A nanobody against an archaeal nucleotidyl transferase domain

The target is a polymerase nucleotidyl transferase domain-containing protein from the TACK group, given here by a sequence that may be a single domain: MSFDIYIEEGEKALEALRKYREVAEKVKEAARKIAGNAKVYVFGSALTGRYTAASDIDILIVADIGKEEATLLKAEIYKTVDAPVEVHVATQEQFERWYKRFIHRLEEI

The starting binder is a nanobody (VHH): EVQLVESGGGVVQPGGSLRLSCVASRITFQLDFVAWYRQTPGNQRDWLATINDDHLTFYADSVKGRFTVSRDNAKNTVYLQMNSLRPEDTALYYCRDEENDYWGQGTLVTVSS

A model of the two together, with the target as the first chain:
């Protein structure tokens, strides 16, 4: 078991979490190629600072696209963004009903 | 034409726990937003908790900390774990597919000595 590789992965993950805005900007750029008026928010532990090396950066993409297109968008982001992201896609209605209403803090990128 | 069936209701003493299940059938896709509601006679249904297909959860203040929603997508099942039950939790509990507006039949929870 390689102890050094485990530590390197942990340090890389923590660096991405510290620089979450840069990661989210890359996600926003990728998202807008597919859904040109997409809005992008960050929420969760990346914002509060209460994260570990196992934490993901929670990114919300708001775009009025169908479920099939949303699935393709997520797949493209996971292929092109080298960071521990968890991508959520919501329509404007889902955003207003669930995320905006109940997520304590959303930071628009 | 999604079918939702709730189960797990029953009679329990104050302070007790119950776990409700909502099983979805007749689906060709994974449900997205699924919510739990409850209703007492003469009142509208009250929203309690929601979970989406990414396992993100949302809770009403009245149950936050006592109820936990979860899901097993392989079984097309959503759960509501209810702890520290109180007499005012007595109600008919429903699950709902928020995107397609399908409701289950309800399962009765009675919290009583």
């Amino acid at each position: 078991m390689s102890f050094d590789i485990y530590i390197e992965e942990g340090e890389k993950a923590l660096e991405a979490l510290r620089k979450y805005r840069e990661v989210a900007e890359k996600v926003k750029e990728a998202a807008r190629k597919i859904a040109g008026n997409a809005k992008v928010y960050v929420f969760g532990s990346a914002l509060t600072g209460r994260y570990t090396a196992a934490s993901d950066i929670d990114i919300l993409i708001v775009a009025d696209i169908g479920k099939e297109e949303a699935t393709l968008l997520k797949a493209e982001i996971y292929k092109t963004v080298d960071a521990p992201v968890e991508v959520h896609v919501a329509t404007q209605e889902q955003f207003e009903r669930w995320y905006k209403r109940f997520i304590h803090r959303l930071e628009e990128i | 034409e999604v079918q939702l069936v709730e189960s797990g209701g029953g009679v329990v003493q104050p302070g007790g726990s119950l776990r409700l299940s909502c099983v979805a059938s007749r689906i060709t896709f994974q449900l997205d937003f699924v919510a739990w509601y409850r209703q007492t006679p003469g009142n509208q249904r009250d929203w309690l908790a929601t979970i989406n297909d990414d396992h993100l959860t949302f809770y009403a203040d009245s149950v936050k900390g006592r109820f936990t929603v979860s899901r097993d997508n392989a079984k097309n099942t959503v759960y509501l774990q209810m702890n520290s039950l109180r007499p005012e939790d007595t109600a008919l509990y429903y699950c709902r597919d928020e995107e397609n507006d399908y409701w289950g039949q309800g399962t009765l929870v009675t919290v009583s000595s």

The site on the target combines an aromatic patch (Trp98, Tyr99 and Phe102 in helices, Phe43 and Ile103 in loops) with a polar surface (Lys67, Thr71, Lys74, Gln94 and Arg97 in helices, Glu86, Val87 and His88 in strands). Numbering is sequential along each chain and follows no antibody scheme. At the start, the nanobody's Phe33, Trp47, Thr50, Leu56 and Phe58 cover the patch, while its Asp53, Asp54 and Glu98 pair with target Lys67, Lys74 and Arg97, respectively.

All structures and outcomes here are computed, not measured, with each mutation's effect inferred from a modelled complex. Every design is made from, and compared with, the best binder so far, called the parent.

Asp53Gly + Phe58Trp, both in CDR2, is predicted to be neutral. Glycine gives up the salt bridge to target Lys67. Tryptophan keeps the aromatic contacts with target Trp98, Tyr99 and Phe102, loses Ile103, and adds a hydrogen bond to the Trp98 backbone. The effects may be small or may cancel, and the parent is unchanged.

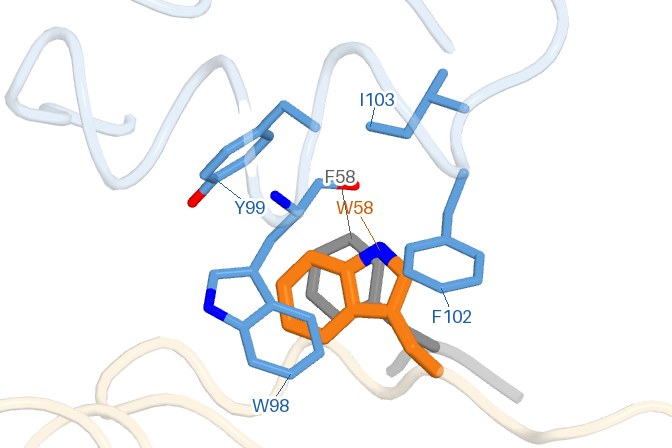
Phe58Trp beside Trp98, Tyr99, Phe102 and Ile103, with the old side chain gray, the new one orange and target residues blue. These views use one predicted model apiece and draw its polar contacts as dashes; the discussion ignores those that don't recur across predictions.

Thr28Asp + Asp32Ser + Glu99Asp gives a large predicted gain and becomes the parent. The binder now gathers around target Lys67: in CDR1, Ser32 hydrogen bonds to it where aspartate only grazed it, Leu31 rests against it, and Asp28 comes just within reach. In CDR3, Asp99 also meets this lysine while keeping the hydrogen bond to target Gln94. Binder Asp53 switches from Lys67 to target Lys74. A better fit around the lysines plausibly explains the gain, though no single mutation can be credited.

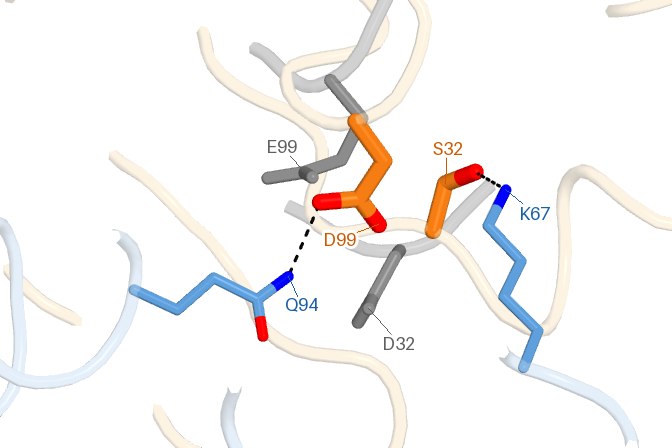
Glu99Asp and Asp32Ser with target Lys67 and Gln94.

Leu31Tyr + Thr50Glu + Asp99Gly comes out far behind in the prediction. No reliable complex emerges, so only the old contacts offer clues. Glycine removes the side chain that met target Lys67 and Gln94, and glutamate puts a charge where CDR2's Thr50 lay against target Trp98. Either could be costly, as could the tyrosine.

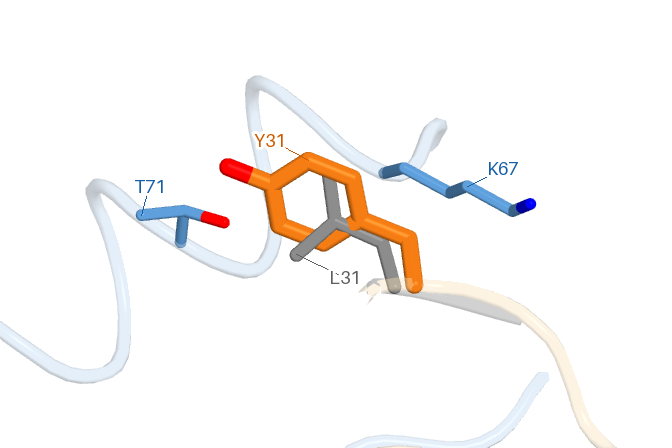
Leu31Tyr near target Lys67 and Thr71.

With Leu31Glu + Asp53Gln, predicted affinity decreases. Glu31 lies along target Lys67 as leucine did, but forms no salt bridge despite its opposite charge. Uncharged Gln53 only brushes target Lys74 and Val89, and binder Asn52 loses its hydrogen bond to target His88. The lost ion pair with Lys74 seems to go uncompensated.

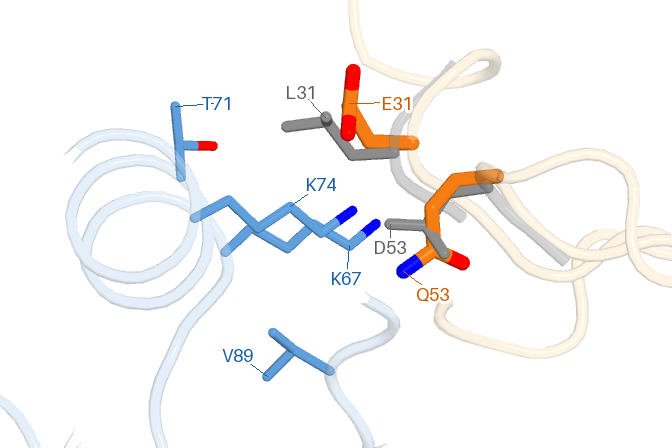
Leu31Glu and Asp53Gln with target Lys67, Thr71, Lys74 and Val89.

Ser32Trp + Asn52Tyr is predicted to be strongly deleterious, and the model cannot place the binder with confidence. Both mutations put bulky rings in place of compact hydrogen bonders: Ser32 engaged target Lys67, and CDR2's Asn52 engaged target His88 and Tyr99. Losing that polar fit is a likely cause.

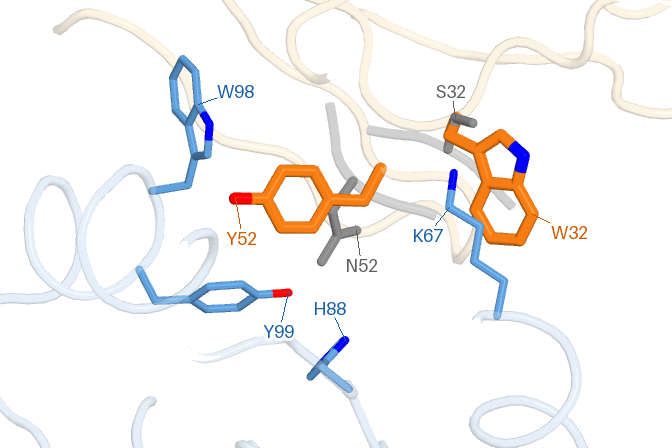
Asn52Tyr and Ser32Trp near target Lys67, His88, Trp98 and Tyr99.

Leu31Asn + Asp54Gln is a poorer predicted binder. Asn31 reaches target Lys67 through its own backbone, but neighbouring Ser32 loses its bond to that lysine. In CDR2, Gln54 stays against target His88 and trades the Lys74 salt bridge for a hydrogen bond to the Val87 backbone. The new bonds apparently do not repay the old.

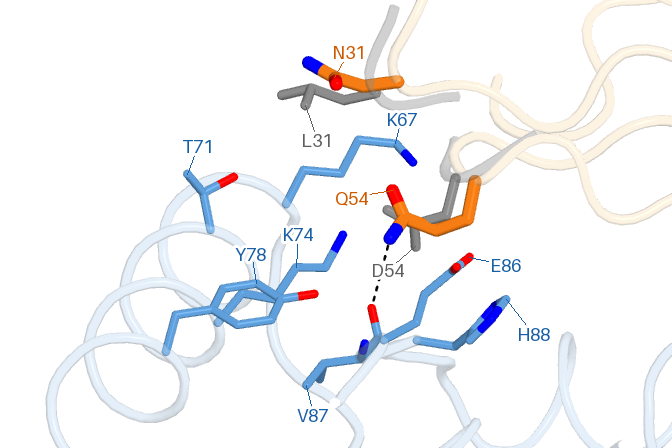
Asp54Gln and Leu31Asn with target Lys67, Lys74, Val87 and His88.

Leu31Phe + Leu56Phe + Arg96Met leaves the prediction about level, and the parent stays. Phe31 still rests on target Lys67, while Phe56 keeps target Phe43 and His88 and exchanges Tyr99 for Ile103. Methionine removes a CDR3 positive charge from beside target Arg97, which ought to ease repulsion, but binder Asp54 loses its contacts with target Lys74 and His88. Gains and losses may offset each other.

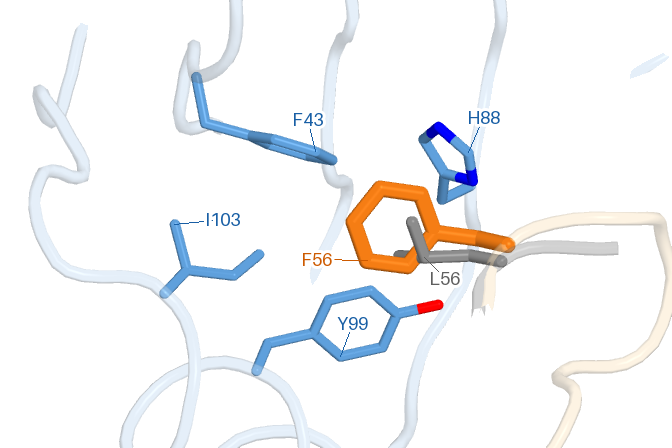
Leu56Phe among target Phe43, His88, Tyr99 and Ile103.

Asp54Asn + His55Ser is predicted to be beneficial and is carried forward as the parent. Asn54 replaces the salt bridge with hydrogen bonds to target Lys74, Glu86 and the Val87 backbone, while still lying against His88. An amide both donates and accepts hydrogen bonds, so it can serve a lysine and a glutamate together, whereas aspartate would repel the glutamate. Binder position 55 has no lasting contact before or after, which points to Asn54 without isolating it.

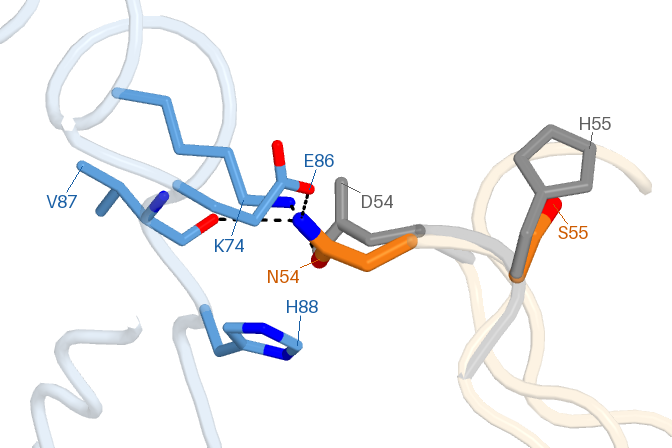
Asp54Asn and His55Ser with target Lys74, Glu86, Val87 and His88.

Ser32Leu + Phe58Val brings a large predicted loss. Leucine cannot make serine's hydrogen bond to target Lys67, and valine keeps target Phe102 but no longer reaches Trp98. Binder Thr50 and Asn52 find new contacts on the patch, yet framework Trp47 leaves target Trp98 and framework Tyr37 loses its bond to target Arg97. The binder seems to reseat less favorably.

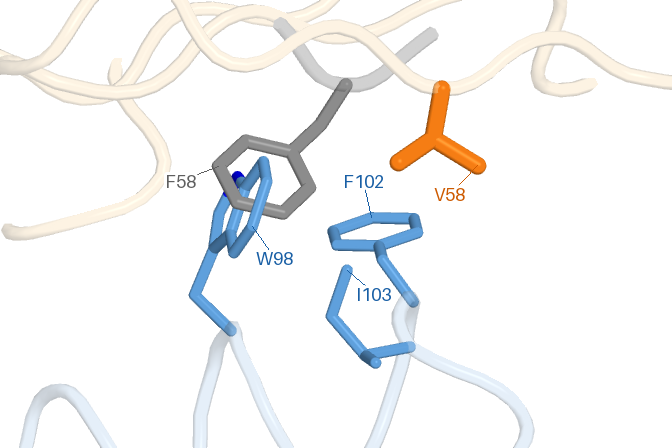
Phe58Val beside target Trp98, Phe102 and Ile103.

Ser32Asp + Leu56Trp + Glu98Met is a much poorer predicted binder, with no dependable binding geometry. It replaces the hydroxyl that bonded to target Lys67, enlarges the residue lying against target Phe43, His88 and Tyr99, and removes the CDR3 charge that paired with target Arg97. Their shares cannot be separated.

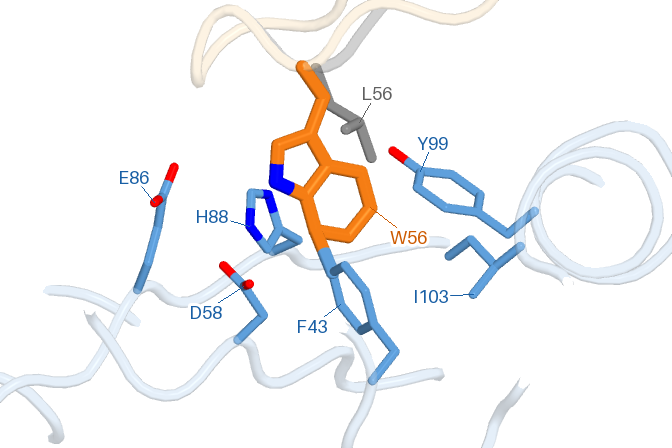
Leu56Trp near target Phe43, His88, Tyr99 and Ile103.

For Leu31Tyr + Asp53Gln + Phe58Val, predicted affinity falls steeply, and the binder's position is again uncertain. The replaced residues met target Lys67, Lys74 and the Trp98 and Phe102 rings, respectively. Each mutation has already appeared in a losing design, but never alone.

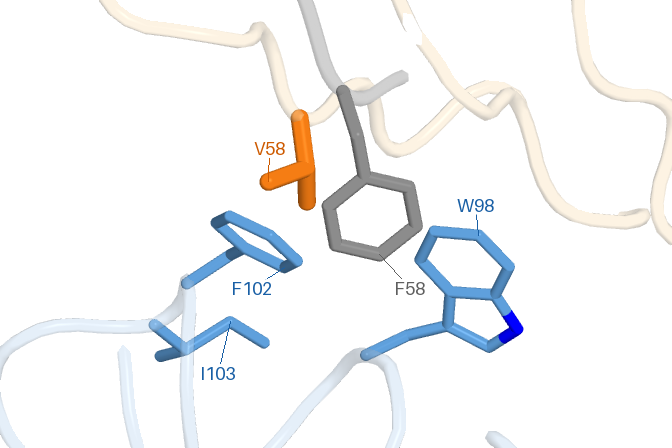
Phe58Val with target Trp98, Phe102 and Ile103.

Phe33Tyr + Asn52Asp comes out behind in the prediction. Tyr33 keeps CDR1's packing against target Gln94, Trp98 and Tyr99 and adds hydrogen bonds to Tyr99 and the Val89 backbone, while Asp52 adds one to target His88. However, binder Asn54 lets go of target Lys74 and Glu86, and binder Glu98 moves off target Trp98. New hydrogen bonds may be worth little when they displace existing interactions.

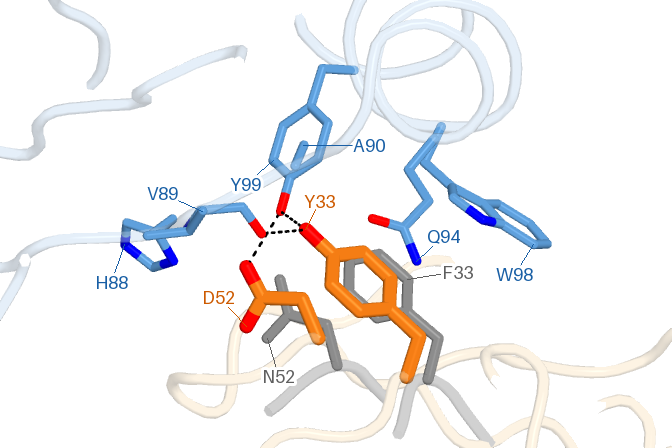
Phe33Tyr and Asn52Asp with target His88, Val89, Gln94, Trp98 and Tyr99.

Phe33Asn + Arg96Ile is predicted to be deleterious. Asn33 only skims target Gln94, giving up the ring contacts with Trp98 and Tyr99. Isoleucine removes the like charge near target Arg97 but makes no contact itself. Since methionine at this position was part of a neutral design, the missing ring is the likelier cause.

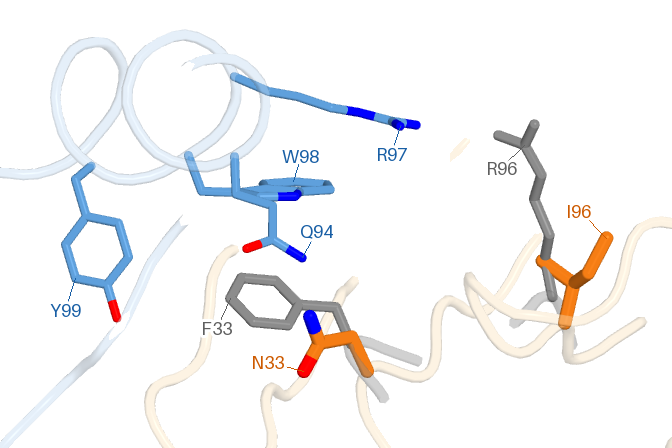
Phe33Asn and Arg96Ile near target Gln94, Arg97, Trp98 and Tyr99.

A predicted loss also follows Tyr59Glu + Glu98Asn. Binder position 59 is marginal to target Phe102 with either residue. The shorter, uncharged Asn98, however, loses the salt bridge to target Arg97 and most of the contact with Trp98, and the binder's hold on both target lysines loosens. Glu98 may therefore help seat the wider interface.

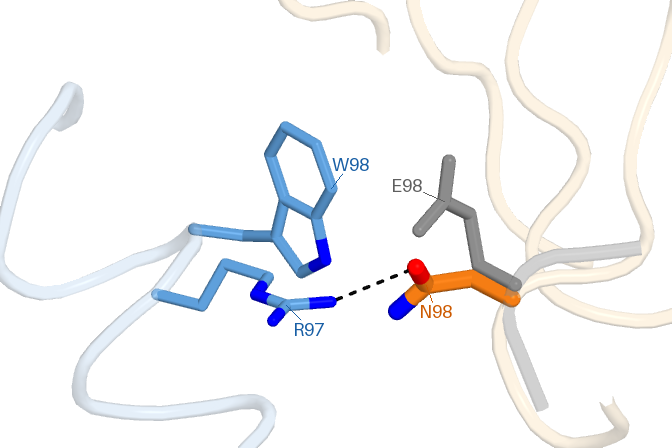
Glu98Asn beside target Arg97 and Trp98.

Phe33Trp + Asn52Val + Glu98Gln sharply decreases predicted affinity. Trp33 meets the same target residues as phenylalanine, but valine cannot hydrogen bond to target Tyr99, and glutamine, although shaped like glutamate, loses the Arg97 salt bridge. Binder Leu31 and Ser32 also release target Lys67. Preserved aromatic packing appears insufficient without these polar links.

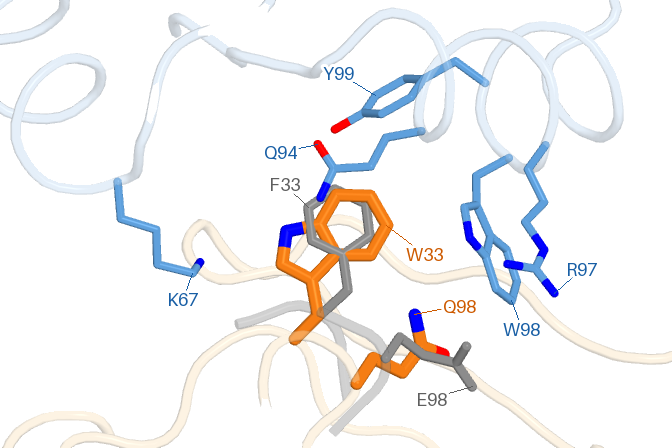
Phe33Trp and Glu98Gln with target Lys67, Gln94, Arg97, Trp98 and Tyr99.

Ser32Gly + Asn54Asp falls far behind the parent in the prediction. Glycine has no hydroxyl to offer target Lys67. Asp54 regains its salt bridge to target Lys74 but gives up Glu86, Val87 and His88, and binder Asp53 loses its own bridge to Lys74. The result fits a preference for the amide, although glycine may share the blame.

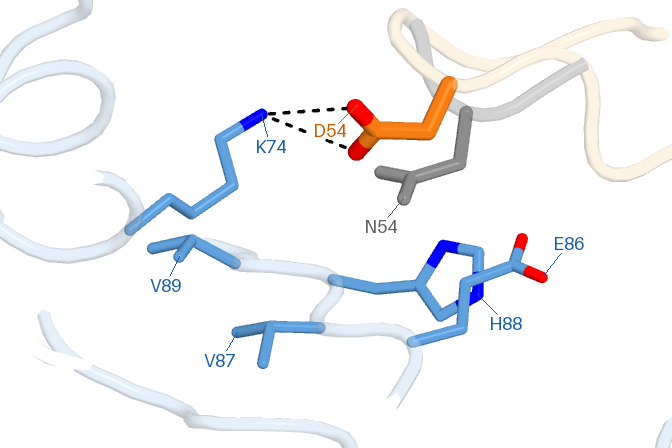
Asn54Asp near target Lys74, Glu86, Val87 and His88.

Asn54Asp + Glu98Ser likewise gives a large predicted loss. Asp54 again keeps only target Lys74, and Ser98 reaches neither Arg97 nor Trp98 of the target. Binder Asn52 recovers a bond to target His88, but that seems small compensation for weakening both CDR2 and CDR3.

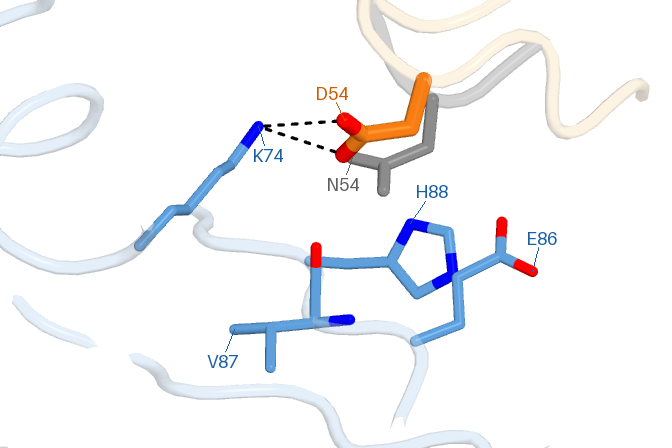
Asn54Asp with target Lys74, Glu86, Val87 and His88.

Ser32Arg + Glu98Asp is neutral in the prediction and does not replace the parent. Asp98 preserves the salt bridge to target Arg97 and the contact with Trp98, and adds hydrogen bonds to Gln94 and Trp98. Arg32 lies along target Lys67 despite their like charges and bonds to the Val89 backbone. Position 32 can thus hold a long side chain, perhaps because this one finds a polar partner.

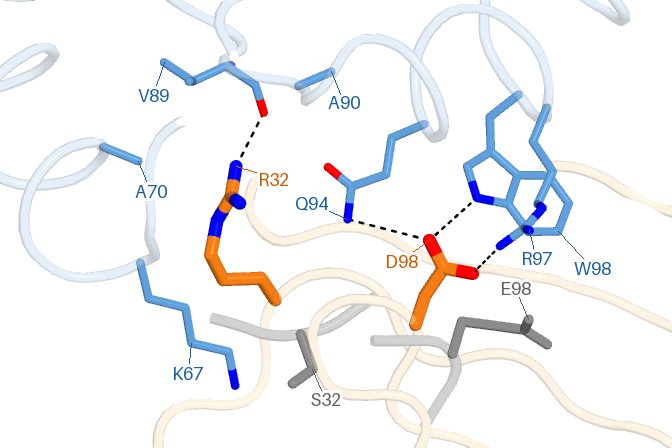
Glu98Asp and Ser32Arg with target Lys67, Val89, Gln94, Arg97 and Trp98.

Ser32Asp + Leu56Ile is a far poorer predicted binder. Asp32 touches target Lys67 without a hydrogen bond or salt bridge. Ile56 keeps target Phe43 and His88 but misses Tyr99, and binder Asn54 loses its bond to the target Val87 backbone. Phe56 also missed Tyr99 in a neutral design, so that contact alone does not explain the loss.

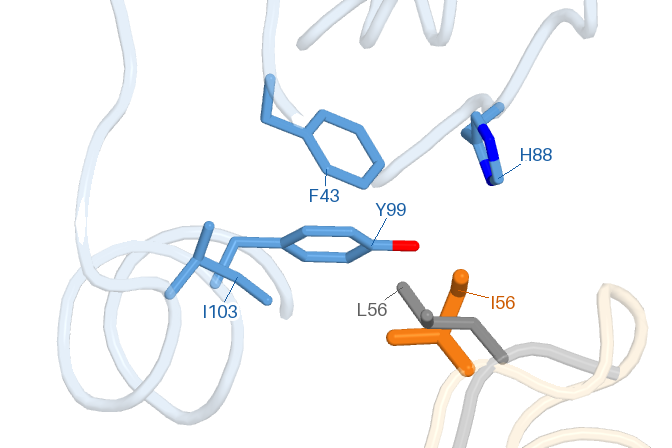
Leu56Ile among target Phe43, His88, Tyr99 and Ile103.

The best design overall carries Thr28Asp + Asp32Ser + Asp54Asn + His55Ser + Glu99Asp. It is a far better predicted binder than the start, and its interface is modelled with confidence. Its sequence is: EVQLVESGGGVVQPGGSLRLSCVASRIDFQLSFVAWYRQTPGNQRDWLATINDNSLTFYADSVKGRFTVSRDNAKNTVYLQMNSLRPEDTALYYCRDEDNDYWGQGTLVTVSS

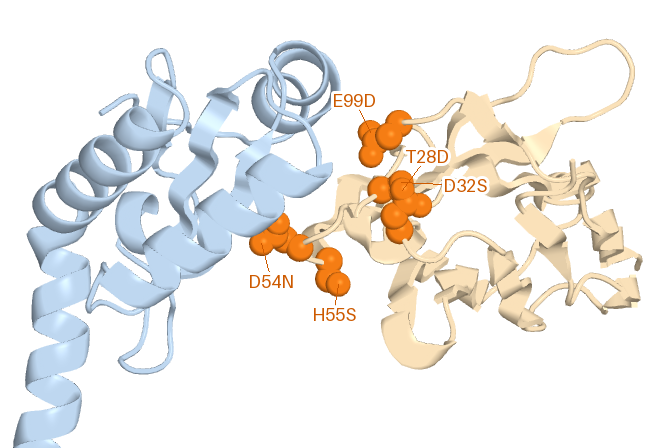
The whole final complex, with the target pale blue, the binder pale orange and side chains that differ from the start as orange spheres.

Because mutations were always combined, the preferences of this target are inferences. On its aromatic patch, the predictions favor hydrophobic cover from binder Phe33, Trp47, Leu56 and Phe58, with Thr50 against target Trp98. Tryptophan at 58 and phenylalanine at 56 appear tolerated. Valine at 58, isoleucine or tryptophan at 56, and every replacement of Phe33 occur only in predicted losses.

On the polar surface, the predictions favor well-matched partners. Target Arg97 calls for a carboxylate at binder position 98, either glutamate or aspartate. Target Lys67 is met by Leu31, the hydroxyl of Ser32 and a salt bridge from Asp99, which also bonds to target Gln94. Binder Asn52 serves target Tyr99, Asp53 pairs with target Lys74, and the short amide of Asn54 links that lysine to the strand bearing Glu86, Val87 and His88. The predictions argue against removing the charge at 98, restoring aspartate at 32 or 54, or adding hydrogen bonds at the expense of this network. A nearby target lysine is not reason enough to introduce an acid.